# Mutating a minibinder against a bacterial restriction endonuclease

The target was a restriction endonuclease, a DNA-cutting enzyme, from the Terrabacteria group, or possibly one domain of it.

Target sequence: MGLFSKKKKDIHFEIVTGNDFEHIIAYYFQLTGAKKVEVSPPSNDGGKDVVFYEKKKKYIVECKKYTSQKIGRPKIQQFHSAIINENAAGGIFITTSYFTLAAIEYAQKHSIEIWDKDVLYTKLKKAKMNPRFHF

The site centred on an exposed helical face running from Asn19 to Leu31, flanked by strands and loops. A 71-residue minibinder addressed it mainly through its first helix.

Starting binder: QPPLSSEEAHQRWVFYLFFKALLAENGISRASYRLALREVRRLFRQFGVSRRLARRYERYFRREYRKLRRQ

Backbone model:
Amino acid sequence: MGLFSKKKKDIHFEIVTGNDFEHIIAYYFQLTGAKKVEVSPPSNDGGKDVVFYEKKKKYIVECKKYTSQKIGRPKIQQFHSAIINENAAGGIFITTSYFTLAAIEYAQKHSIEIWDKDVLYTKLKKAKMNPRFHF
Amino acid sequence: QPPLSSEEAHQRWVFYLFFKALLAENGISRASYRLALREVRRLFRQFGVSRRLARRYERYFRREYRKLRRQ
């Protein structure tokens, strides 16, 4: 998959927006077997960027494309509320950045799956979605 | 023709990002368009995109390329 140039400049996909990030995530789940994968409209407010089904169970995904800010506990707590409000079987919080220790501890306590930048890149690579998505 | 399904729309979106990245890396021109299109077609084969869908995605990519070139 290394068909693209190895130029010194990273390919950030300078056109990769938060909405683009949501579609990258949606396609990943589609490739890995999820059903009814949908991206929420941009005006949707409340921690549900992607929805999918696995074994007839509903899952919601929150996507945060950050350059430097870490994800703190309050954002995971808001997402936890969204999982409950959506009657979802579970949720995944995905970021191009990292989580604070407090956020990690809260997510683990409440069985909320989290993907930091490293986990995200590993999963995209395994799905053959080329690591050119530099956020 | 019927609108793309959600799955097809997500696929087109992601393949267009690859296409656009190649244009940006090489400068927007007929040469970089042909290169980007060749590479995306390789991805169509790798991901099993049908010939019918591939043509539909390519028409979209061509329209977007023309908009970008006019800028």

All structures and binding effects here were computational predictions, with no experimental measurements behind them. Each candidate carried binder mutations chosen by a script and was compared with the reference, the best design up to that point.

## Leu17→Glu and Phe18→Arg

Leu17→Glu with Phe18→Arg produced a large predicted loss. In the binder's first helix, Leu17 had rested against target Asp20, Ile24 and Phe133, and Phe18 against target Phe13, Asn130 and Phe133. The candidate could not be placed reliably. Two charges probably suited this largely hydrophobic patch poorly, though their effects were not separated.

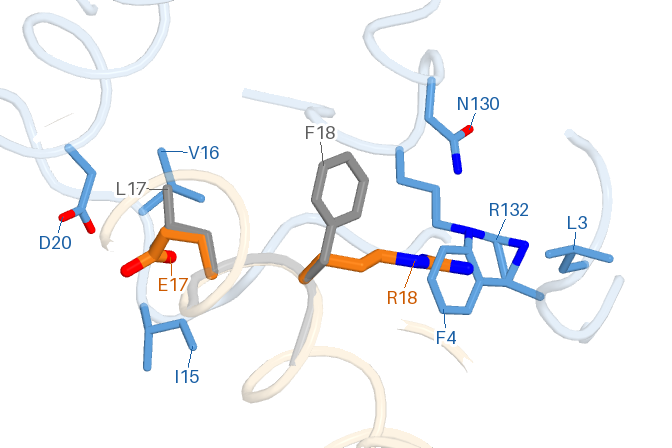
Leu17→Glu and Phe18→Arg, laid onto the earlier pose near target Phe4, Asp20 and Asn130, with old side chains gray, new ones orange and target residues blue. Only one of the repeated predictions is pictured each time, with dashes for its possible hydrogen bonds; only those that persist from model to model count as bonds in the text.

## Trp13→Arg and Leu35→Ala

With Trp13→Arg and Leu35→Ala, the modelled interface improved. Trp13 had lain against target Asn19 and His23 and hydrogen-bonded to Asp20. Arginine kept the His23 contact, hydrogen-bonded to Asn19 and formed a salt bridge with Asp20. Position 35, in the second helix, made no consistent target contact either way. Charge pairing was a plausible explanation, but neither mutation was tested alone. Both entered the reference.

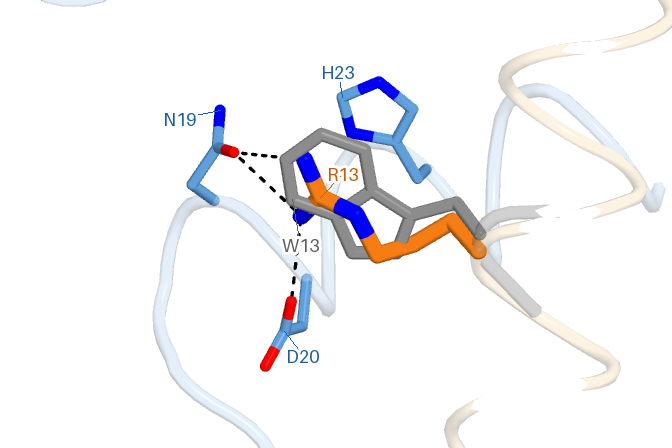
Trp13→Arg beside target Asn19, Asp20 and His23.

## Gln11→Phe

Computed binding fell sharply with Gln11→Phe. The glutamine had both packed against and hydrogen-bonded to target Tyr27. Phenylalanine, which lacks a polar group, only grazed target Gln30. The binder shifted, and its Ser6 and Glu7 lost their bonds to target Glu38 and Gln30.

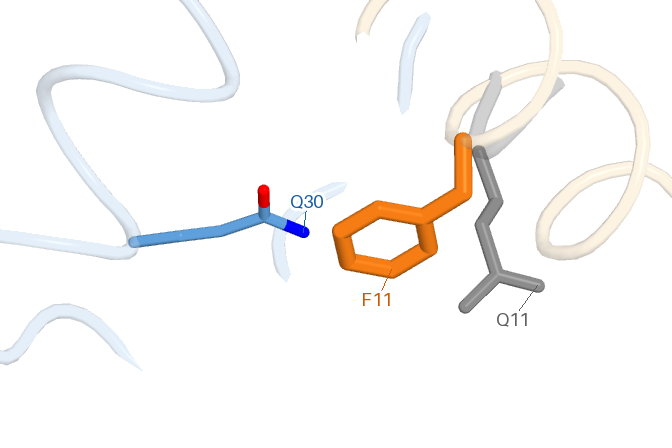
Gln11→Phe near target Gln30, with the old binder laid onto the new pose.

## Phe18→Val

Phe18→Val made the modelled interface deteriorate markedly. The ring had contacted target Phe133, whereas valine met target Ile11 and Phe13 in a shifted pose. Binder Gln11 and Phe15 also lost interactions with target Tyr27, suggesting that shrinking one side chain unsettled the helix more widely.

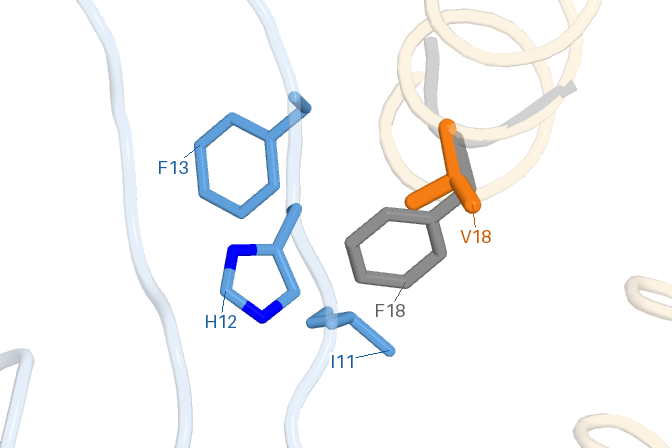
Phe18→Val near target Ile11, His12 and Phe13, with the old binder laid onto the new pose.

## Glu7→Val and Ile28→Gln

A large predicted loss followed Glu7→Val and Ile28→Gln. Valine still touched target Gln30 but lacked the backbone hydrogen bond seen with glutamate, and binder His10 lost its hold on target Val37. Position 28, in a loop, had no lasting target contact before or after. The start of the helix may have loosened, though either mutation could have contributed.

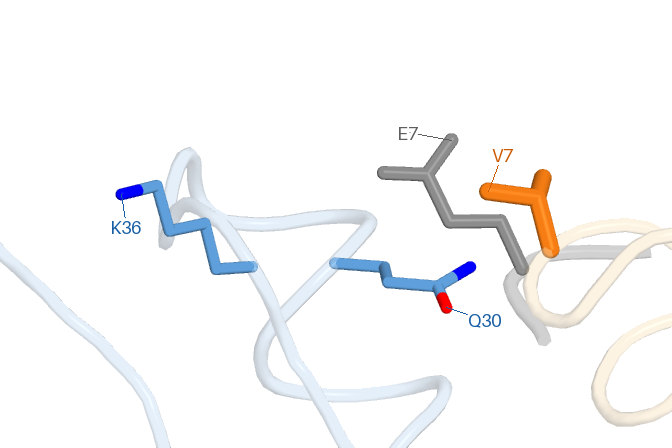
Glu7→Val beside target Gln30 and Lys36.

## His10→Leu

His10→Leu left computed binding about level, so the reference stayed. Leucine preserved histidine's packing on target His23, Ala26, Tyr27 and Gln30. The pose moved, and contact with target Val39 and Val37, including a hydrogen bond to the latter's backbone, disappeared. Those interactions were apparently dispensable.

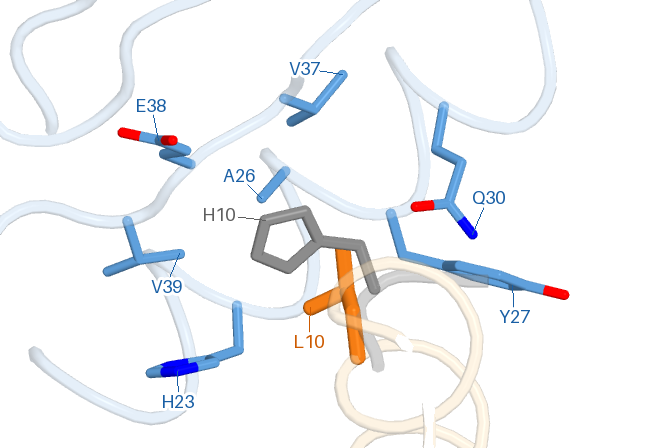
His10→Leu among target His23, Ala26, Tyr27, Gln30 and Val37.

## His10→Ser

His10→Ser gave a predicted gain and was carried forward. Serine exchanged histidine's broad contacts for packing and a hydrogen bond with target His23 alone. As the pose adjusted, binder Glu7 reached target Val37 and bonded to its backbone, while Ser6 traded a hydrogen bond to target Glu38 for packing. The smaller residue may have let the helix settle against this loop.

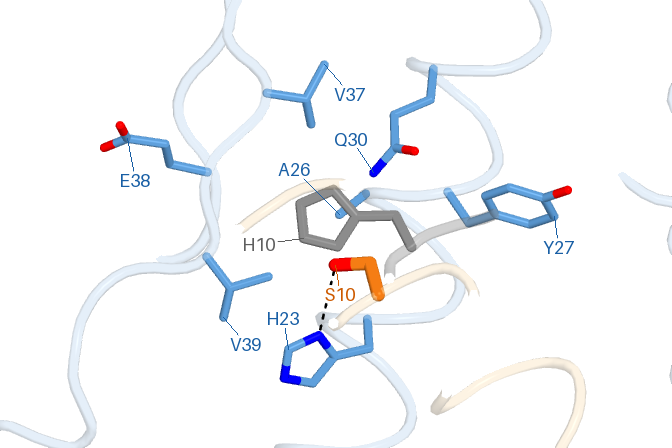
His10→Ser among target His23, Ala26, Tyr27, Gln30 and Val37.

## Phe15→Val and Leu17→Tyr

Combining Phe15→Val with Leu17→Tyr sent computed binding far down. The binder adopted a different pose, in which valine lost Phe15's contact with target Tyr27. Tyrosine gave up leucine's packing on target Ile24, lying instead against Asn19, Asp20 and His23 and hydrogen-bonding to Asp20. These new bonds evidently did not compensate.

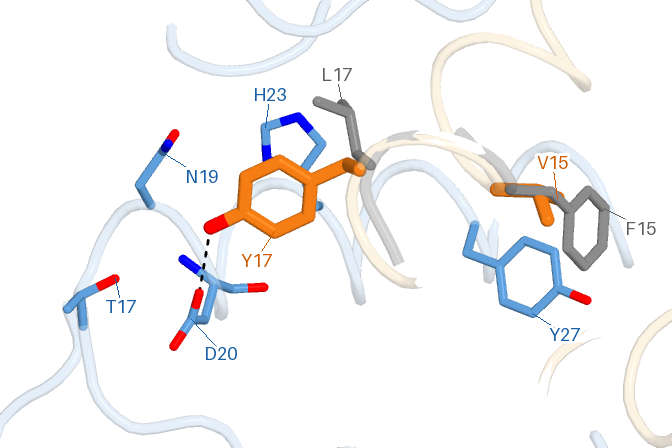
Phe15→Val and Leu17→Tyr near target Asn19, Asp20, His23 and Tyr27, with the old binder laid onto the new pose.

## Phe15→Val

On its own, Phe15→Val caused a large predicted loss, and no dependable binding arrangement emerged. Phenylalanine had packed against target Tyr27. Valine is shorter, lacks a ring and favors helices less, any of which might have mattered.

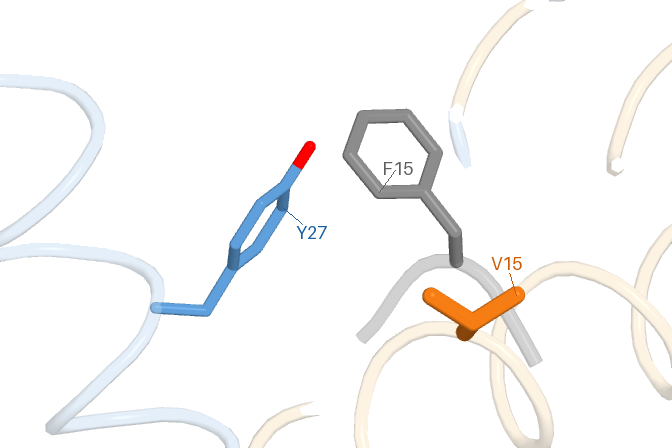
Phe15→Val beside target Tyr27.

## Arg13→Phe and Leu17→Ile

The modelled interface deteriorated severely with Arg13→Phe and Leu17→Ile, leaving the binder's placement uncertain. Phenylalanine could not reproduce arginine's bonds to target Asn19 and Asp20. Isoleucine, branched closer to the backbone, may have fitted target Ile24 differently from leucine. The loss could not be assigned to either alone.

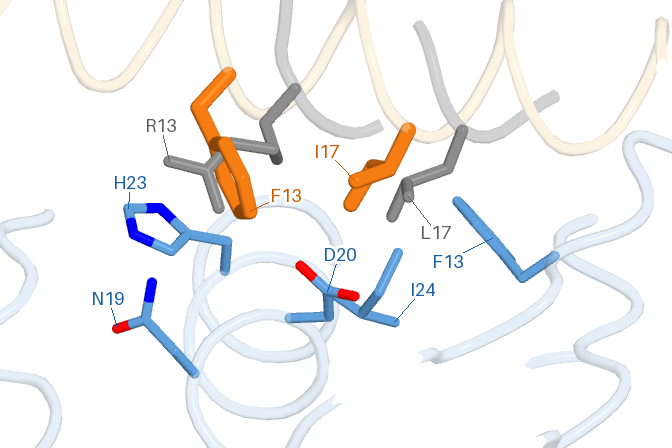
Arg13→Phe and Leu17→Ile near target Phe13, Asn19, Asp20, His23 and Ile24.

## Ser10→Glu

Ser10→Glu lowered computed binding substantially. Glutamate retained the hydrogen bond to target His23 and added packing on Tyr27, but the binder shifted, pulling its Ser6 and Glu7 off target Glu38 and Val37. As with histidine and leucine, a side chain larger than serine seemed to fit less well, and the charge may have added a penalty.

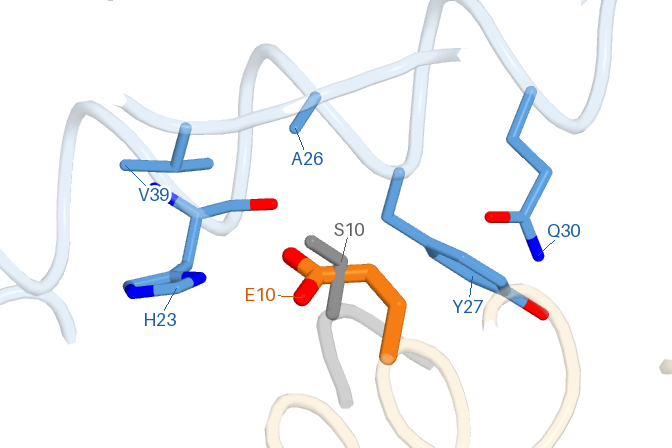
Ser10→Glu among target His23, Ala26, Tyr27, Gln30 and Val39.

## Glu7→Gln and Phe18→Leu

Glu7→Gln with Phe18→Leu brought a large predicted loss. Glutamine kept the bonds to target Gln30 and the Val37 backbone, but lost the bond to the Lys36 backbone and the packing on Val37. Leucine met target Ile11 and Phe13, whereas the ring had touched Phe4 in this reference. Binder Val14 also left target Met129. These modest differences did not clearly explain so steep a drop.

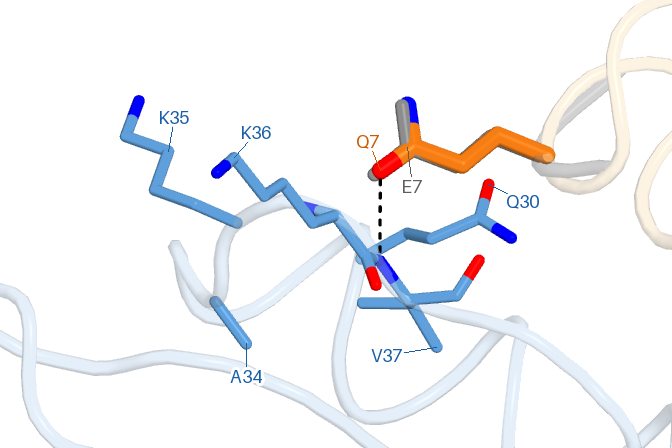
Glu7→Gln beside target Gln30, Lys35, Lys36 and Val37.

## Leu17→Phe

Computed binding dropped steeply with Leu17→Phe. Leucine had fitted against target Asp20 and Ile24, while the candidate had no trustworthy pose. Hydrophobicity alone was apparently insufficient, perhaps because the rigid ring was the wrong shape for this space.

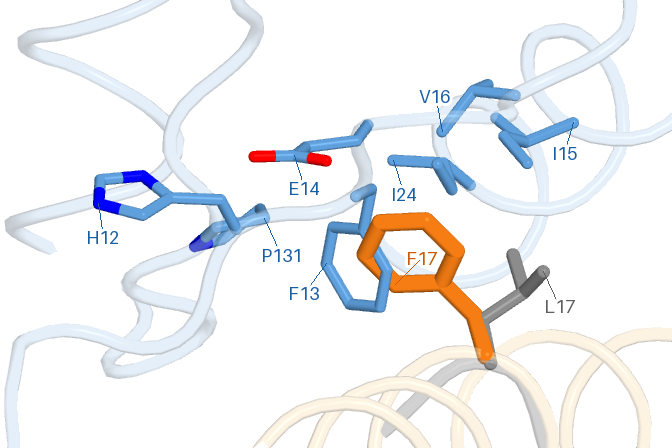
Leu17→Phe, laid onto the earlier pose near target Phe13, Ile15 and Ile24.

## Ala9→Leu and Leu43→Met

Ala9→Leu and Leu43→Met yielded no appreciable predicted change, and neither was kept. Both alanine and leucine at position 9 merely brushed target His23. In the second helix, methionine lost Leu43's contact with target Leu3, while a shift brought binder Leu22 against target Arg132. These peripheral changes may have been minor or offsetting.

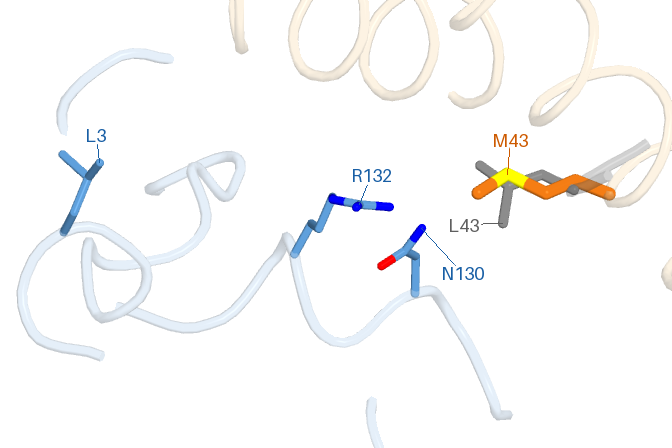
Leu43→Met near target Leu3, Asn130 and Arg132.

## Leu17→Lys

With Leu17→Lys, the modelled interface deteriorated greatly, and no reliable pose was found. Although lysine might in principle pair with target Asp20, it replaced a leucine that also covered target Ile24. Together with the other substitutions here, this suggested a need for both leucine's shape and its nonpolar character.

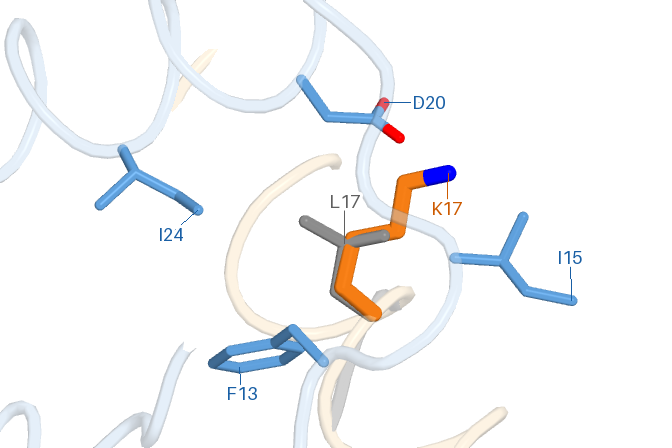
Leu17→Lys, laid onto the earlier pose near target Phe13, Ile15, Asp20 and Ile24.

## Ala21→Ser

Computed binding went up with Ala21→Ser, which joined the reference. Alanine had only skimmed target Ile11 and His12, whereas serine hydrogen-bonded to the backbone of target Glu14. In the adjusted pose, binder Val14 and Phe15 reached target Ile11, and Ser6 bonded to the target Val39 backbone. The hydroxyl probably supplied an anchor on the strand while adding little bulk.

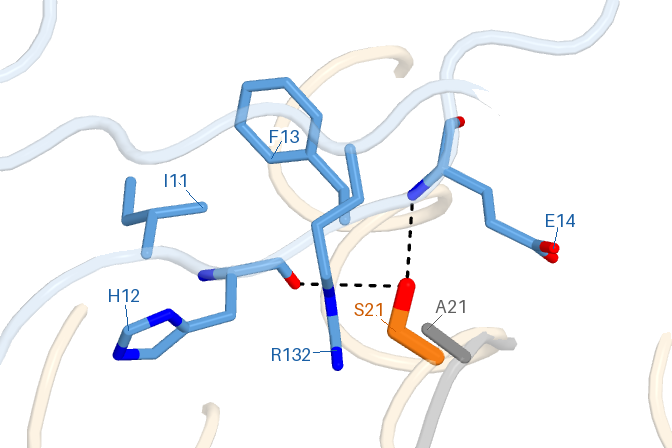
Ala21→Ser beside target Ile11, His12, Phe13 and Glu14.

## What this target wants from a binder

The best design carried His10→Ser, Trp13→Arg, Ala21→Ser and Leu35→Ala, and showed a large predicted gain over the start, with a confidently modelled interface.

Final binder: QPPLSSEEASQRRVFYLFFKSLLAENGISRASYRAALREVRRLFRQFGVSRRLARRYERYFRREYRKLRRQ

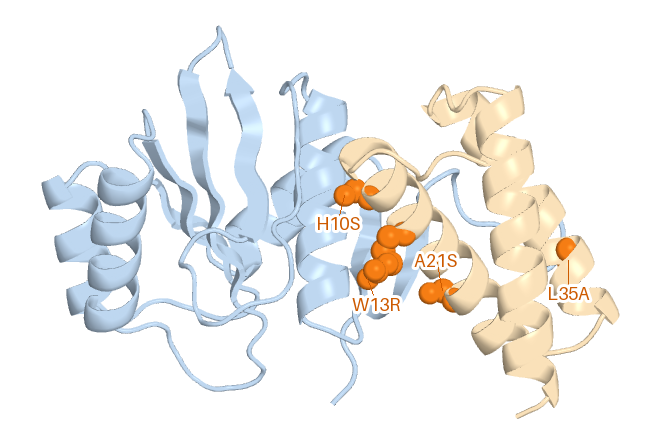
The final complex, with the target pale blue, the binder pale orange and side chains that differ from the start as orange spheres.

The predictions favored a hydrophobic centre on the binder's first helix: Leu17 against target Ile24, Phe15 against target Tyr27 and Ile11, and a large ring at position 18, whose partners varied with the pose. Binder Val14 and the second helix's Phe47 extended this packing but were never varied.

Around that centre, the models favored well-matched polar residues. Small serines at positions 10 and 21 bonded to target His23 and the Glu14 backbone, and Gln11 bonded to target Tyr27. Arg13 paired with target Asp20 and Glu7 held the loop at target Lys36 and Val37, although neither position was mutated in isolation.

The predictions argued against shrinking Phe15 or Phe18, replacing Leu17 with a charged or aromatic residue, giving position 11 a nonpolar ring, or enlarging Ser10, especially to glutamate.